# Nanobody substitutions against benzoyl-CoA oxygenase component A

The target is bacterial benzoyl-CoA oxygenase component A.

Target sequence: MKGYIEIDQERCKGCSFCIEYCPKNAIALSNKLNLKGYFVVDFQADKDCNGCAVCALMCPEVAIEVYRGGSN

Starting nanobody, numbered sequentially along the chain: QVQLVESGGGLVQAGDSLRLSCAASGRTDSIFVVAWFRQAPGKEREFVAAINWRYEVPYYADSVRGRFTISKDNAKNTVNLRMNSLKSEDTAIYYCAAMLPSYYLRLYEPADYAYWGQGTQVTVSS

Folding the sequences together gives this model.
């Protein structure tokens, strides 16, 4: 079961919660900078995201949407 | 456990070019970003330019965009700031700083940089 996420990087402030709580380590700090000057997190497509949505639940900025391949 | 040493400062005339270098040593594989900040007398330290250590993505303050170029020399672990079309308002002590990976990191905020060099003076006369 393959999941993926979309991150609204303009809402992201680069907190630790989504990185820390992802069981597949599918989210990491990136070199991308948003307009507010924060370094933001990004999805690591080469990891085995399962679509569990813990990252979305933990995000204080409500920046993450979670999807599963072939079903919701 | 990162050490930074700046060099290349000096006295130049308006319109001249100058190249600053920041030699990094120690645990350089731990670096996320290296930036240049500057501080003029009576002013707060301000962001000038930065480069992502691994991917070499550059960032510039608006006041220097198009005049300054930041680059990294991987063979020497050195970050260079080429400063063209210098103006008197560029006069300052220029500091090299290193940011480690962490959370809530802000490119422009001096408090988010863990290691600092001693500074090198750049003076631009008219």
């Amino acid at each position: 079961m393959k999941g993926y996420i979309e991150i609204d990087q303009e809402r992201c402030k680069g907190c630790s919660f989504c990185i820390e709580y992802c069981p597949k380590n599918a989210i990491a700090l990136s070199n991308k900078l948003n307009l507010k000057g924060y370094f933001v997190v990004d999805f690591q497509a080469d990891k085995d995201c399962n679509g569990c949505a813990v990252c979305a639940l933990m995000c204080p900025e409500v920046a993450i949407e979670v999807y599963r391949g072939g079903s919701n | 456990q990162v050490q930074l040493v700046e060099s290349g400062g000096g006295l130049v005339q308006a319109g001249d070019s100058l190249r600053l270098s920041c030699a990094a040593s120690g645990r350089t594989d731990s670096i996320f970003v290296v930036a240049w900040f500057r501080q003029a007398p009576g002013k707060e330290r301000e962001f000038v330019a930065a480069i992502n250590w691994r991917y070499e993505v550059p960032y510039y303050a608006d006041s220097v965009r198009g005049r300054f170029t930041i680059s990294k020399d991987n063979a020497k672990n050195t970050v260079n700031l080429r400063m063209n079309s210098l103006k008197s308002e560029d006069t300052a002590i220029y500091y090299c700083a290193a940011m480690l990976p962490s959370y809530y990191l802000r490119l422009y905020e001096p408090a988010d940089y863990a290691y600092w060099g001693q500074g090198t003076q750049v003076t631009v006369s008219s």

All structures and binding effects are predictions from computer-modelled interfaces, not measurements.

## Step 1: Y103R

After Y103R, the binder likely binds tighter. The original CDR3 tyrosine rests against target C15 and S16. Arginine keeps the C15 contact, hydrogen-bonds to that residue's backbone, and reaches target F17 and E20, forming a salt bridge with the latter. A long, positively charged side chain appears to suit this spot, where a backbone group and an acid are both within reach. The variant becomes the running best.

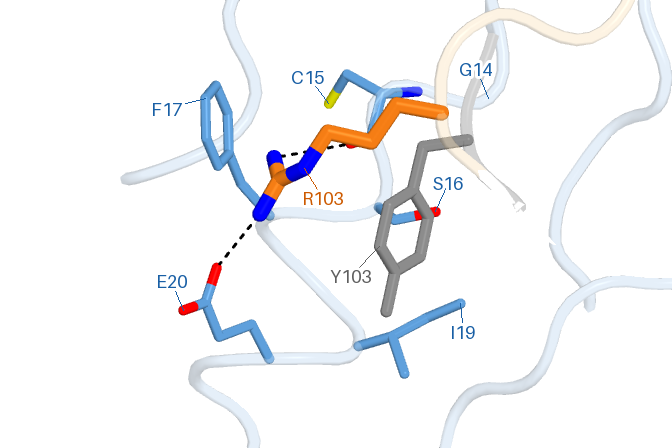
Y103R beside target C15, S16, F17 and E20, with the old side chain gray, the new one orange and target residues blue. Dashes in these pictures mark polar contacts in a single prediction; the discussion ignores those that don't recur across predictions.

## Step 2: V57H, Y59F and R103N

Together, V57H, Y59F and R103N are expected to weaken binding. In CDR2, histidine makes fuller contact with target N31 than valine does. Phenylalanine keeps the ring against target L33 and F39 but lacks the tyrosine hydroxyl, and the hydrogen bond to the N31 backbone disappears. The short, neutral asparagine only touches target C15, giving up the E20 salt bridge. The lost polar contacts probably outweigh the gain, and the running best is unchanged.

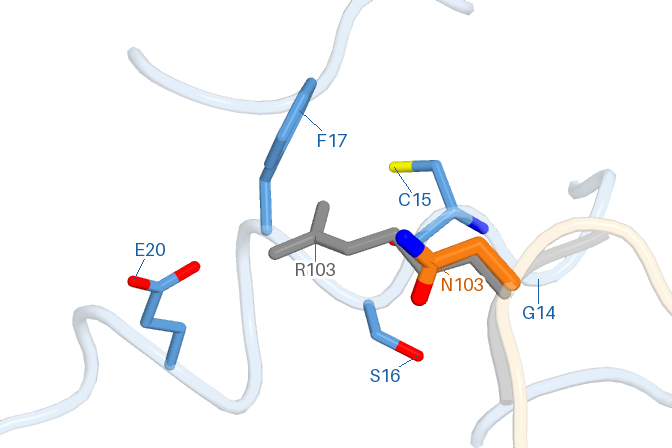
R103N near target C15, F17 and E20.

## Step 3: Y55D, R103L and R106K

The Y55D, R103L and R106K variant is predicted to bind about as tightly as the running best. In CDR2, aspartate turns a marginal contact with target N31 into a hydrogen bond. Leucine loses arginine's polar contacts and merely grazes target G14 and C15. In CDR3, K106 keeps the contact with target Y38 and adds G37. Gains at 55 or 106 may offset a loss at 103. None is carried forward.

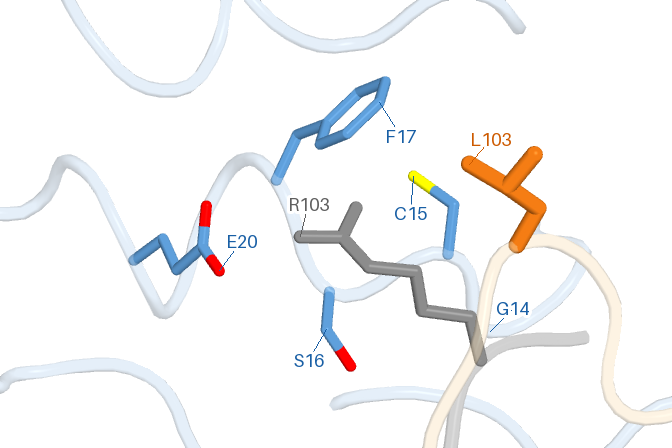
R103L near target G14, C15 and E20.

## Step 4: Y55D and Y104N

For the Y55D and Y104N variant, the predicted affinity improves. D55 again hydrogen-bonds to target N31, this time with R103 in place. In CDR3, Y104 lies against target K13 and C15 and pairs backbone to backbone with G14. Asparagine preserves the G14 and C15 contacts and adds a hydrogen bond to the K13 backbone, plausibly because a compact amide suits the loop's exposed polar groups. Either substitution could supply the gain, and both enter the running best.

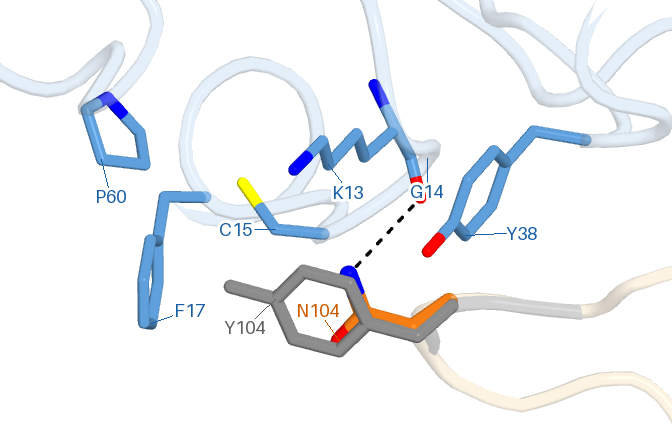
Y104N beside target K13, G14 and C15.

## Step 5: F32P and L105W

In the model, F32P with L105W seems to hurt binding severely. The CDR1 residue F32 normally sits against target L29 and F39, while L105 in CDR3 forms a backbone hydrogen bond with F39. The variant cannot be placed reliably, so its contacts are unknown. Proline removes an aromatic ring and constrains the backbone, and tryptophan may crowd the area around F39. Both are discarded.

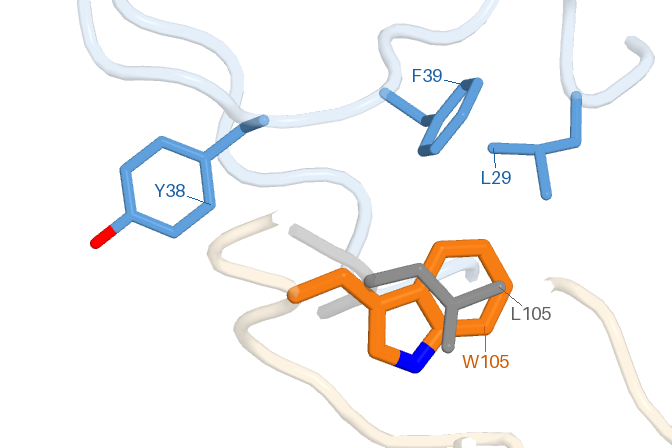
L105W near target L29, Y38 and F39.

## Step 6: Y59T, N104S and R106L

The model suggests that Y59T, N104S and R106L greatly hinder recognition of the target. Threonine loses the contacts with target N31 and F39 and only brushes L33. Serine retains the G14 backbone pairing but no longer engages target K13 or C15. L106 lies against target G37 and Y38, so that position stays in contact. The shortened side chains at 59 and 104 are the likelier causes, and the running best stands.

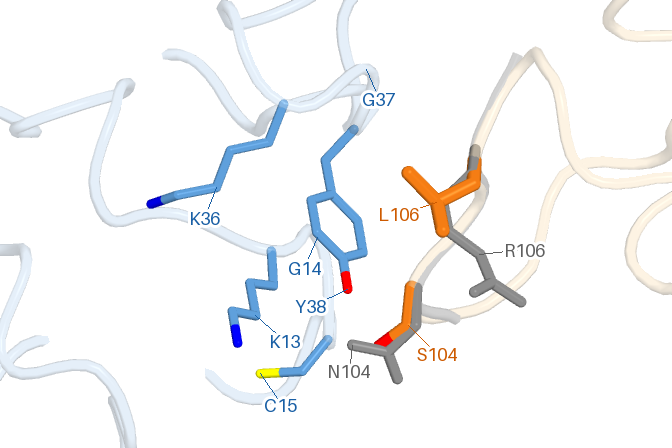
N104S and R106L near target K13, G14, C15, G37 and Y38.

## Step 7: Y59L and R106K

After Y59L and R106K, the binder likely binds far more loosely, and no dependable complex emerges. Leucine is hydrophobic but has neither the flat ring that meets target L33 and F39 nor the hydroxyl to reach the N31 backbone. Lysine at 106 keeps the target Y38 contact in step 3, so suspicion falls mainly on Y59L. Neither is kept.

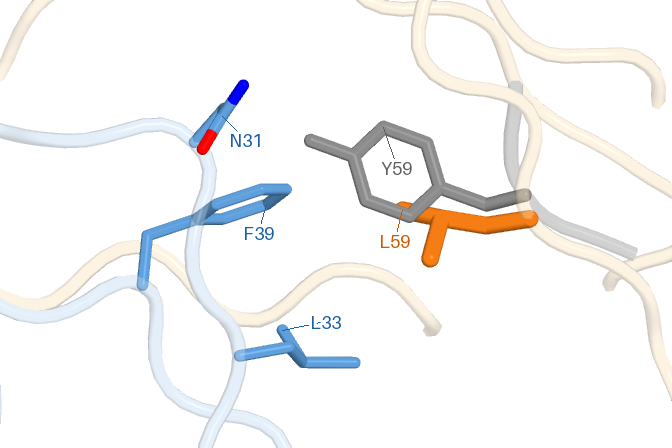
Y59L near target N31, L33 and F39.

## Step 8: R103N and L107V

Combining R103N and L107V is expected to weaken binding sharply. As in step 2, asparagine retains only a contact with target C15. In CDR3, valine keeps leucine's partners, touching target L33 and F39 and pairing with the G37 backbone. The shorter side chain may fit less snugly, but since step 3 tolerates losing R103, the contacts do not fully explain so large a drop. The running best is retained.

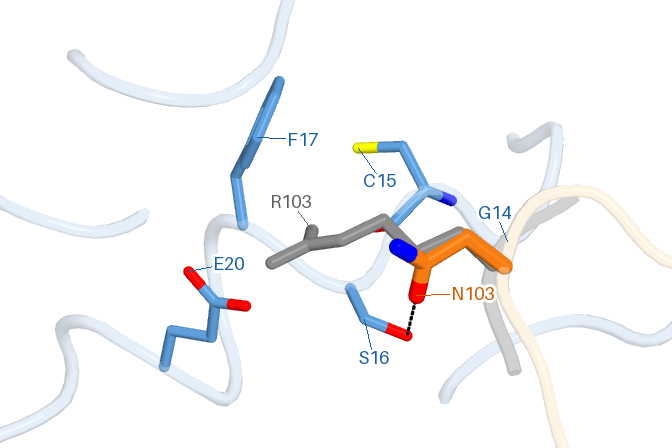
R103N near target C15, S16, F17 and E20.

## Step 9: N52Q, S102R and L105A

The N52Q, S102R and L105A variant is predicted to bind more tightly than the running best. In CDR2, the longer glutamine settles against target N31, which asparagine only skims. In CDR3, S102 grazes target G14 and S16, whereas arginine finds no lasting partner. Alanine preserves the backbone hydrogen bond with target F39, which needs no large side chain.

Elsewhere, binder D55 loses its bond to N31 and binder M99 loses contact with F39. The contacts thus give no clear account of the gain, and no single substitution can be credited. All three join the running best.

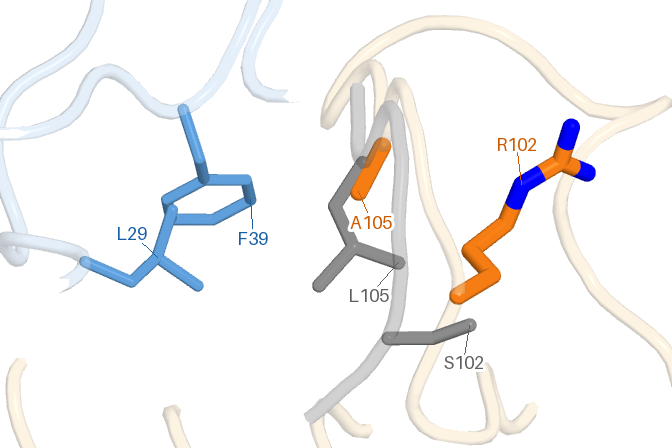
L105A and S102R, shown with target L29 and F39.

## Step 10: Y59K and N104I

For the Y59K and N104I variant, the predicted affinity declines steeply, with no trustworthy binding geometry. Lysine puts a flexible, charged chain where a ring meets the hydrophobic target residues L33 and F39. Isoleucine has no side-chain group to hydrogen-bond with the target K13 backbone, and its branching may disturb the pairing with G14. Either could be responsible, and both are dropped.

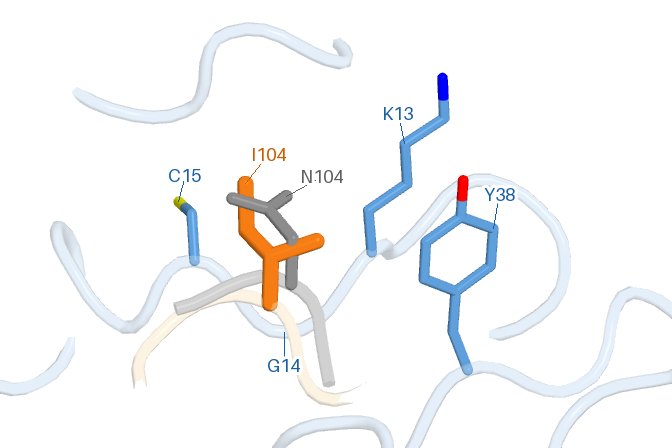
N104I near target K13, G14 and C15.

## Step 11: Y108R

In the model, Y108R alone seems to hurt binding badly. The CDR3 tyrosine rests on target G37, and without it the binder has no well-defined placement. Because glycine leaves the backbone exposed, a flat ring may lie there better than a flexible, charged arginine. Tyrosine might also support the shape of CDR3. The running best keeps Y108.

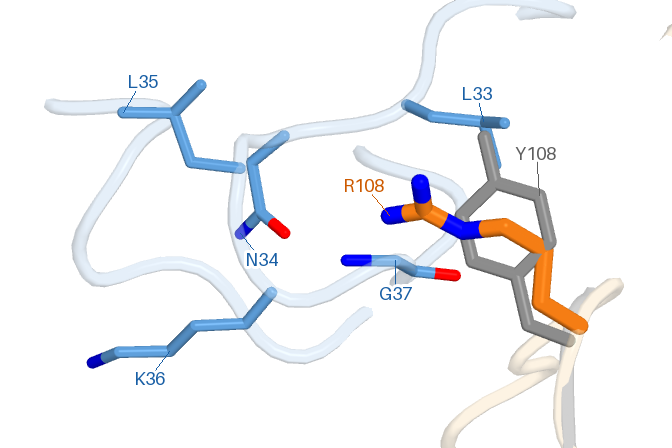
Y108R near target L35, K36 and G37, with the variant overlaid on the earlier design's pose.

## Step 12: F32L, V57A and A105L

The model suggests that F32L, V57A and A105L strongly hinder recognition, leaving the complex uncertain. F32L removes the ring that meets target L29 and F39, and V57A trims a side chain that now contacts target N31. A105L restores a leucine that supports the F39 backbone bond in earlier designs, which points more toward the other two substitutions without isolating either. None is adopted.

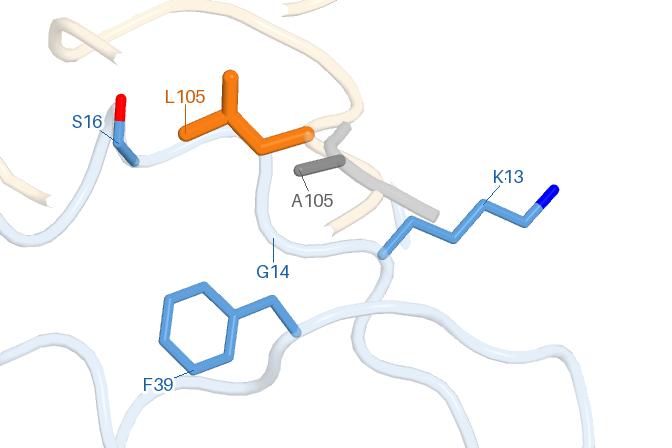
A105L near target K13, G14, S16 and F39.

## Step 13: Y59D and R103M

After Y59D and R103M, the binder likely binds much more loosely and has no reliable modelled position. Aspartate replaces the ring beside target L33 and F39 with a short, charged group. Methionine is long but neutral, so it cannot reproduce the salt bridge to target E20. Both ends of the interface are probably weakened, and the running best is unchanged.

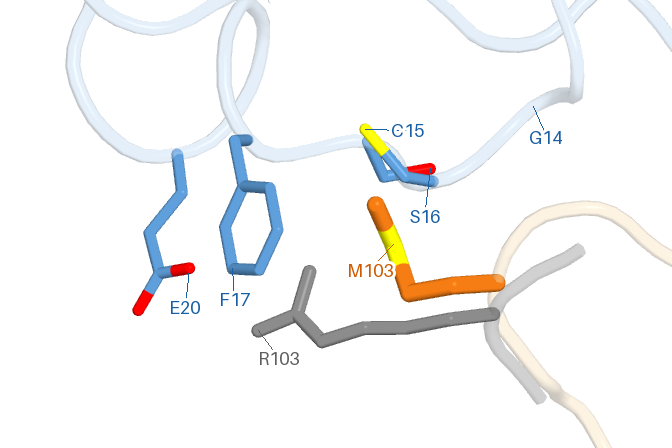
R103M near target C15, F17 and E20, superimposed on the pose of the earlier design.

## Step 14: Q52H and Y59V

Together, Q52H and Y59V are expected to weaken binding greatly, and the resulting contacts cannot be assigned. Histidine is more rigid than the glutamine that lies against target N31. Valine is probably too short to cover target L33 and F39, and it has no hydroxyl for the N31 backbone. The result fits the earlier pattern at position 59 and says little about histidine. Both are set aside.

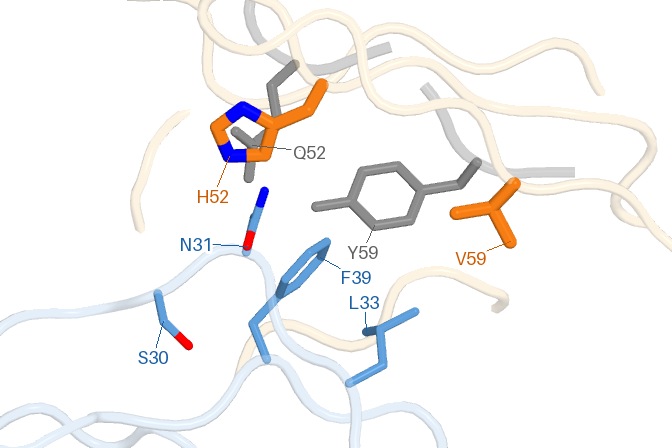
Q52H and Y59V near target N31, L33 and F39.

## Step 15: N104S

The N104S variant is predicted to bind far less tightly than the running best. Serine gives up the contacts with target K13, G14 and C15 and meets Y38 instead. Binder A105 gains a backbone bond to K13 and contacts with G14 and F39, while binder R103 loses its C15 hydrogen bond, F17 contact and E20 salt bridge. Serine may be too small to hold this stretch of CDR3 in register, as both asparagine and tyrosine do. N104 stays.

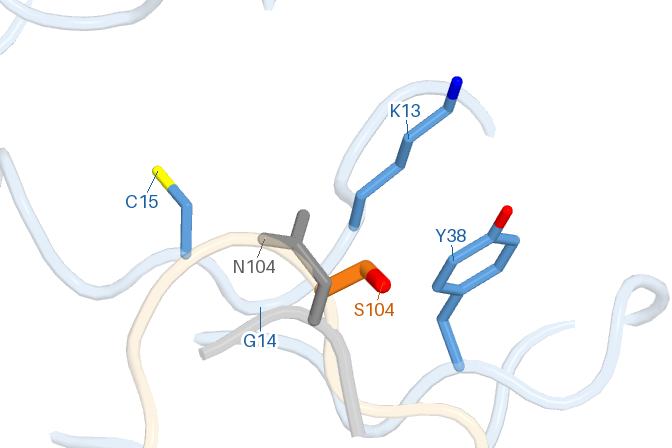
N104S near target K13, G14, C15 and Y38.

## Step 16: Y59S

For the Y59S variant, the predicted affinity declines markedly. Serine has a hydroxyl but evidently lacks the reach: the bond to the target N31 backbone and the F39 contact vanish, and L33 is only grazed. Binder Q52 gains contact with F39, while binder V57 loses N31. This single substitution supports the inference that losing Y59 contributes to the earlier declines. The running best keeps tyrosine.

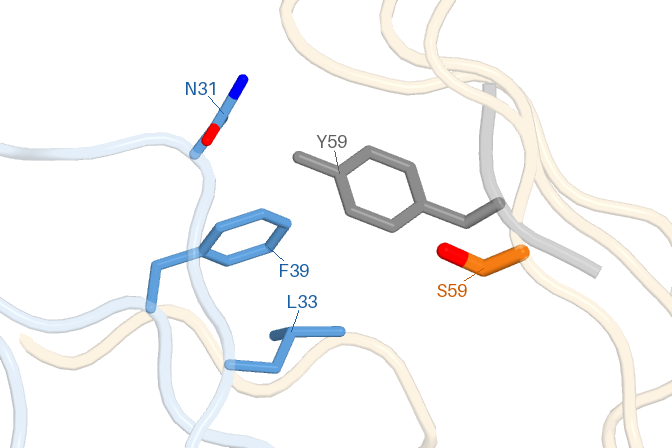
Y59S near target N31, L33 and F39.

## Step 17: Y59L and R103K

In the model, Y59L with R103K seems to hurt binding heavily, and the binder's placement is unresolved. Lysine keeps a positive charge that could meet target E20, though it lacks arginine's broad hydrogen-bonding group. Leucine again removes the ring and hydroxyl facing target N31, L33 and F39, so lysine cannot be judged separately. Neither is carried forward.

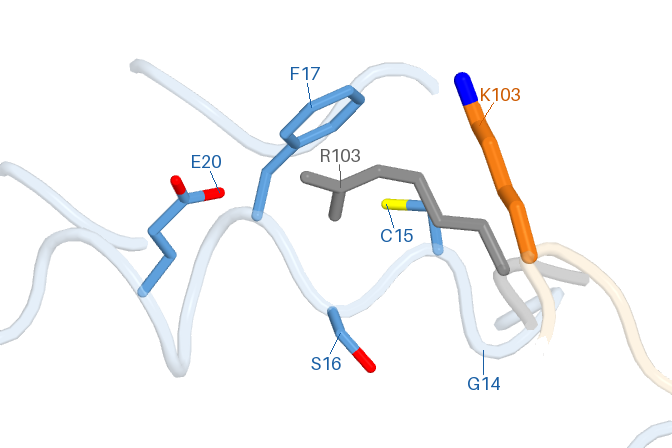
R103K near target C15, F17 and E20, with the variant placed on the earlier design's pose.

## Step 18: Y59F, R103M and L107N

The model suggests that Y59F, R103M and L107N severely hinder recognition, with no credible bound arrangement. Phenylalanine lacks the hydroxyl for the target N31 backbone, and methionine lacks the charge for target E20. Asparagine puts a polar amide where leucine meets target L33 and F39. The penalties may add up, and the running best stands.

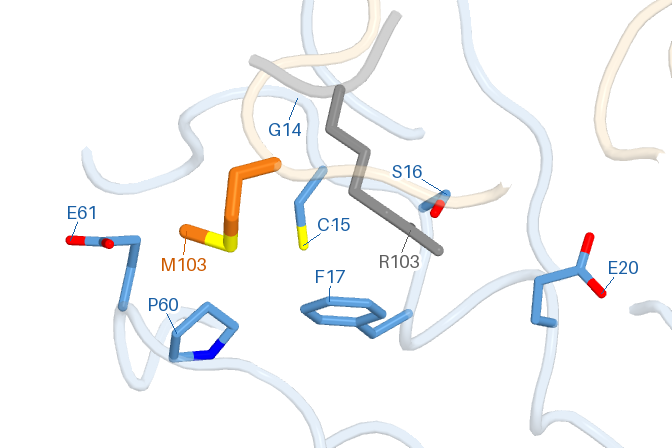
R103M near target C15, F17 and E20.

## The overall best design

The step 9 design is the best overall, carrying N52Q, Y55D, S102R, Y103R, Y104N and L105A. It is predicted to bind far better than the starting nanobody, through a confidently modelled interface.

Final sequence: QVQLVESGGGLVQAGDSLRLSCAASGRTDSIFVVAWFRQAPGKEREFVAAIQWRDEVPYYADSVRGRFTISKDNAKNTVNLRMNSLKSEDTAIYYCAAMLPRRNARLYEPADYAYWGQGTQVTVSS

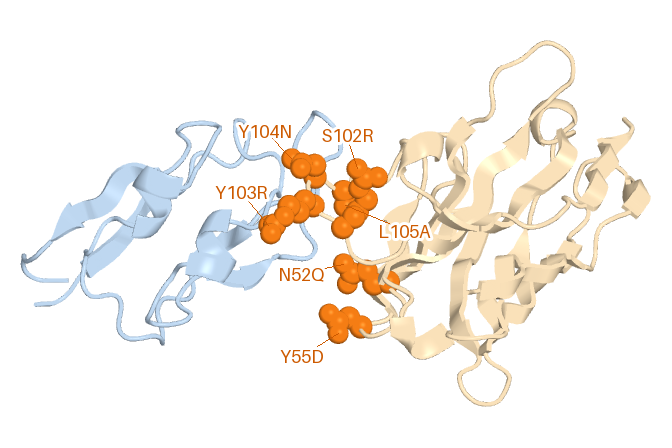
The whole final complex, with the target pale blue, the binder pale orange and side chains that differ from the start as orange spheres.

## What the target wants from a binder

The predictions favor hydrophobic cover over target L29, L33 and F39, supplied by binder F32, V33, Y59 and L107. Tyrosine at 59 combines a ring with a hydroxyl that reaches the target N31 backbone, while binder Q52 and V57 also contact N31. Binder Y108 is favored over arginine against target G37. Support for F32 and L107 is less direct, since they change only alongside other residues.

Along the target's K13 to E20 stretch, the predictions favor arginine at binder 103, reaching the C15 backbone and E20, and asparagine at 104, bonding to the K13 backbone. CDR3 also pairs backbone to backbone with target G14, F39 and G37 through binder positions 104, 105 and 107. Alanine suffices at 105, and position 106 reaches target Y38 with arginine, lysine or leucine.

The clearest substitutions to avoid are Y59S, N104S and Y108R, each predicted to be very costly alone. More broadly, every variant that replaces Y59 or F32 fares worse, so the predictions favor keeping these aromatic residues and the CDR3 backbone pairing while tuning the polar contacts around them.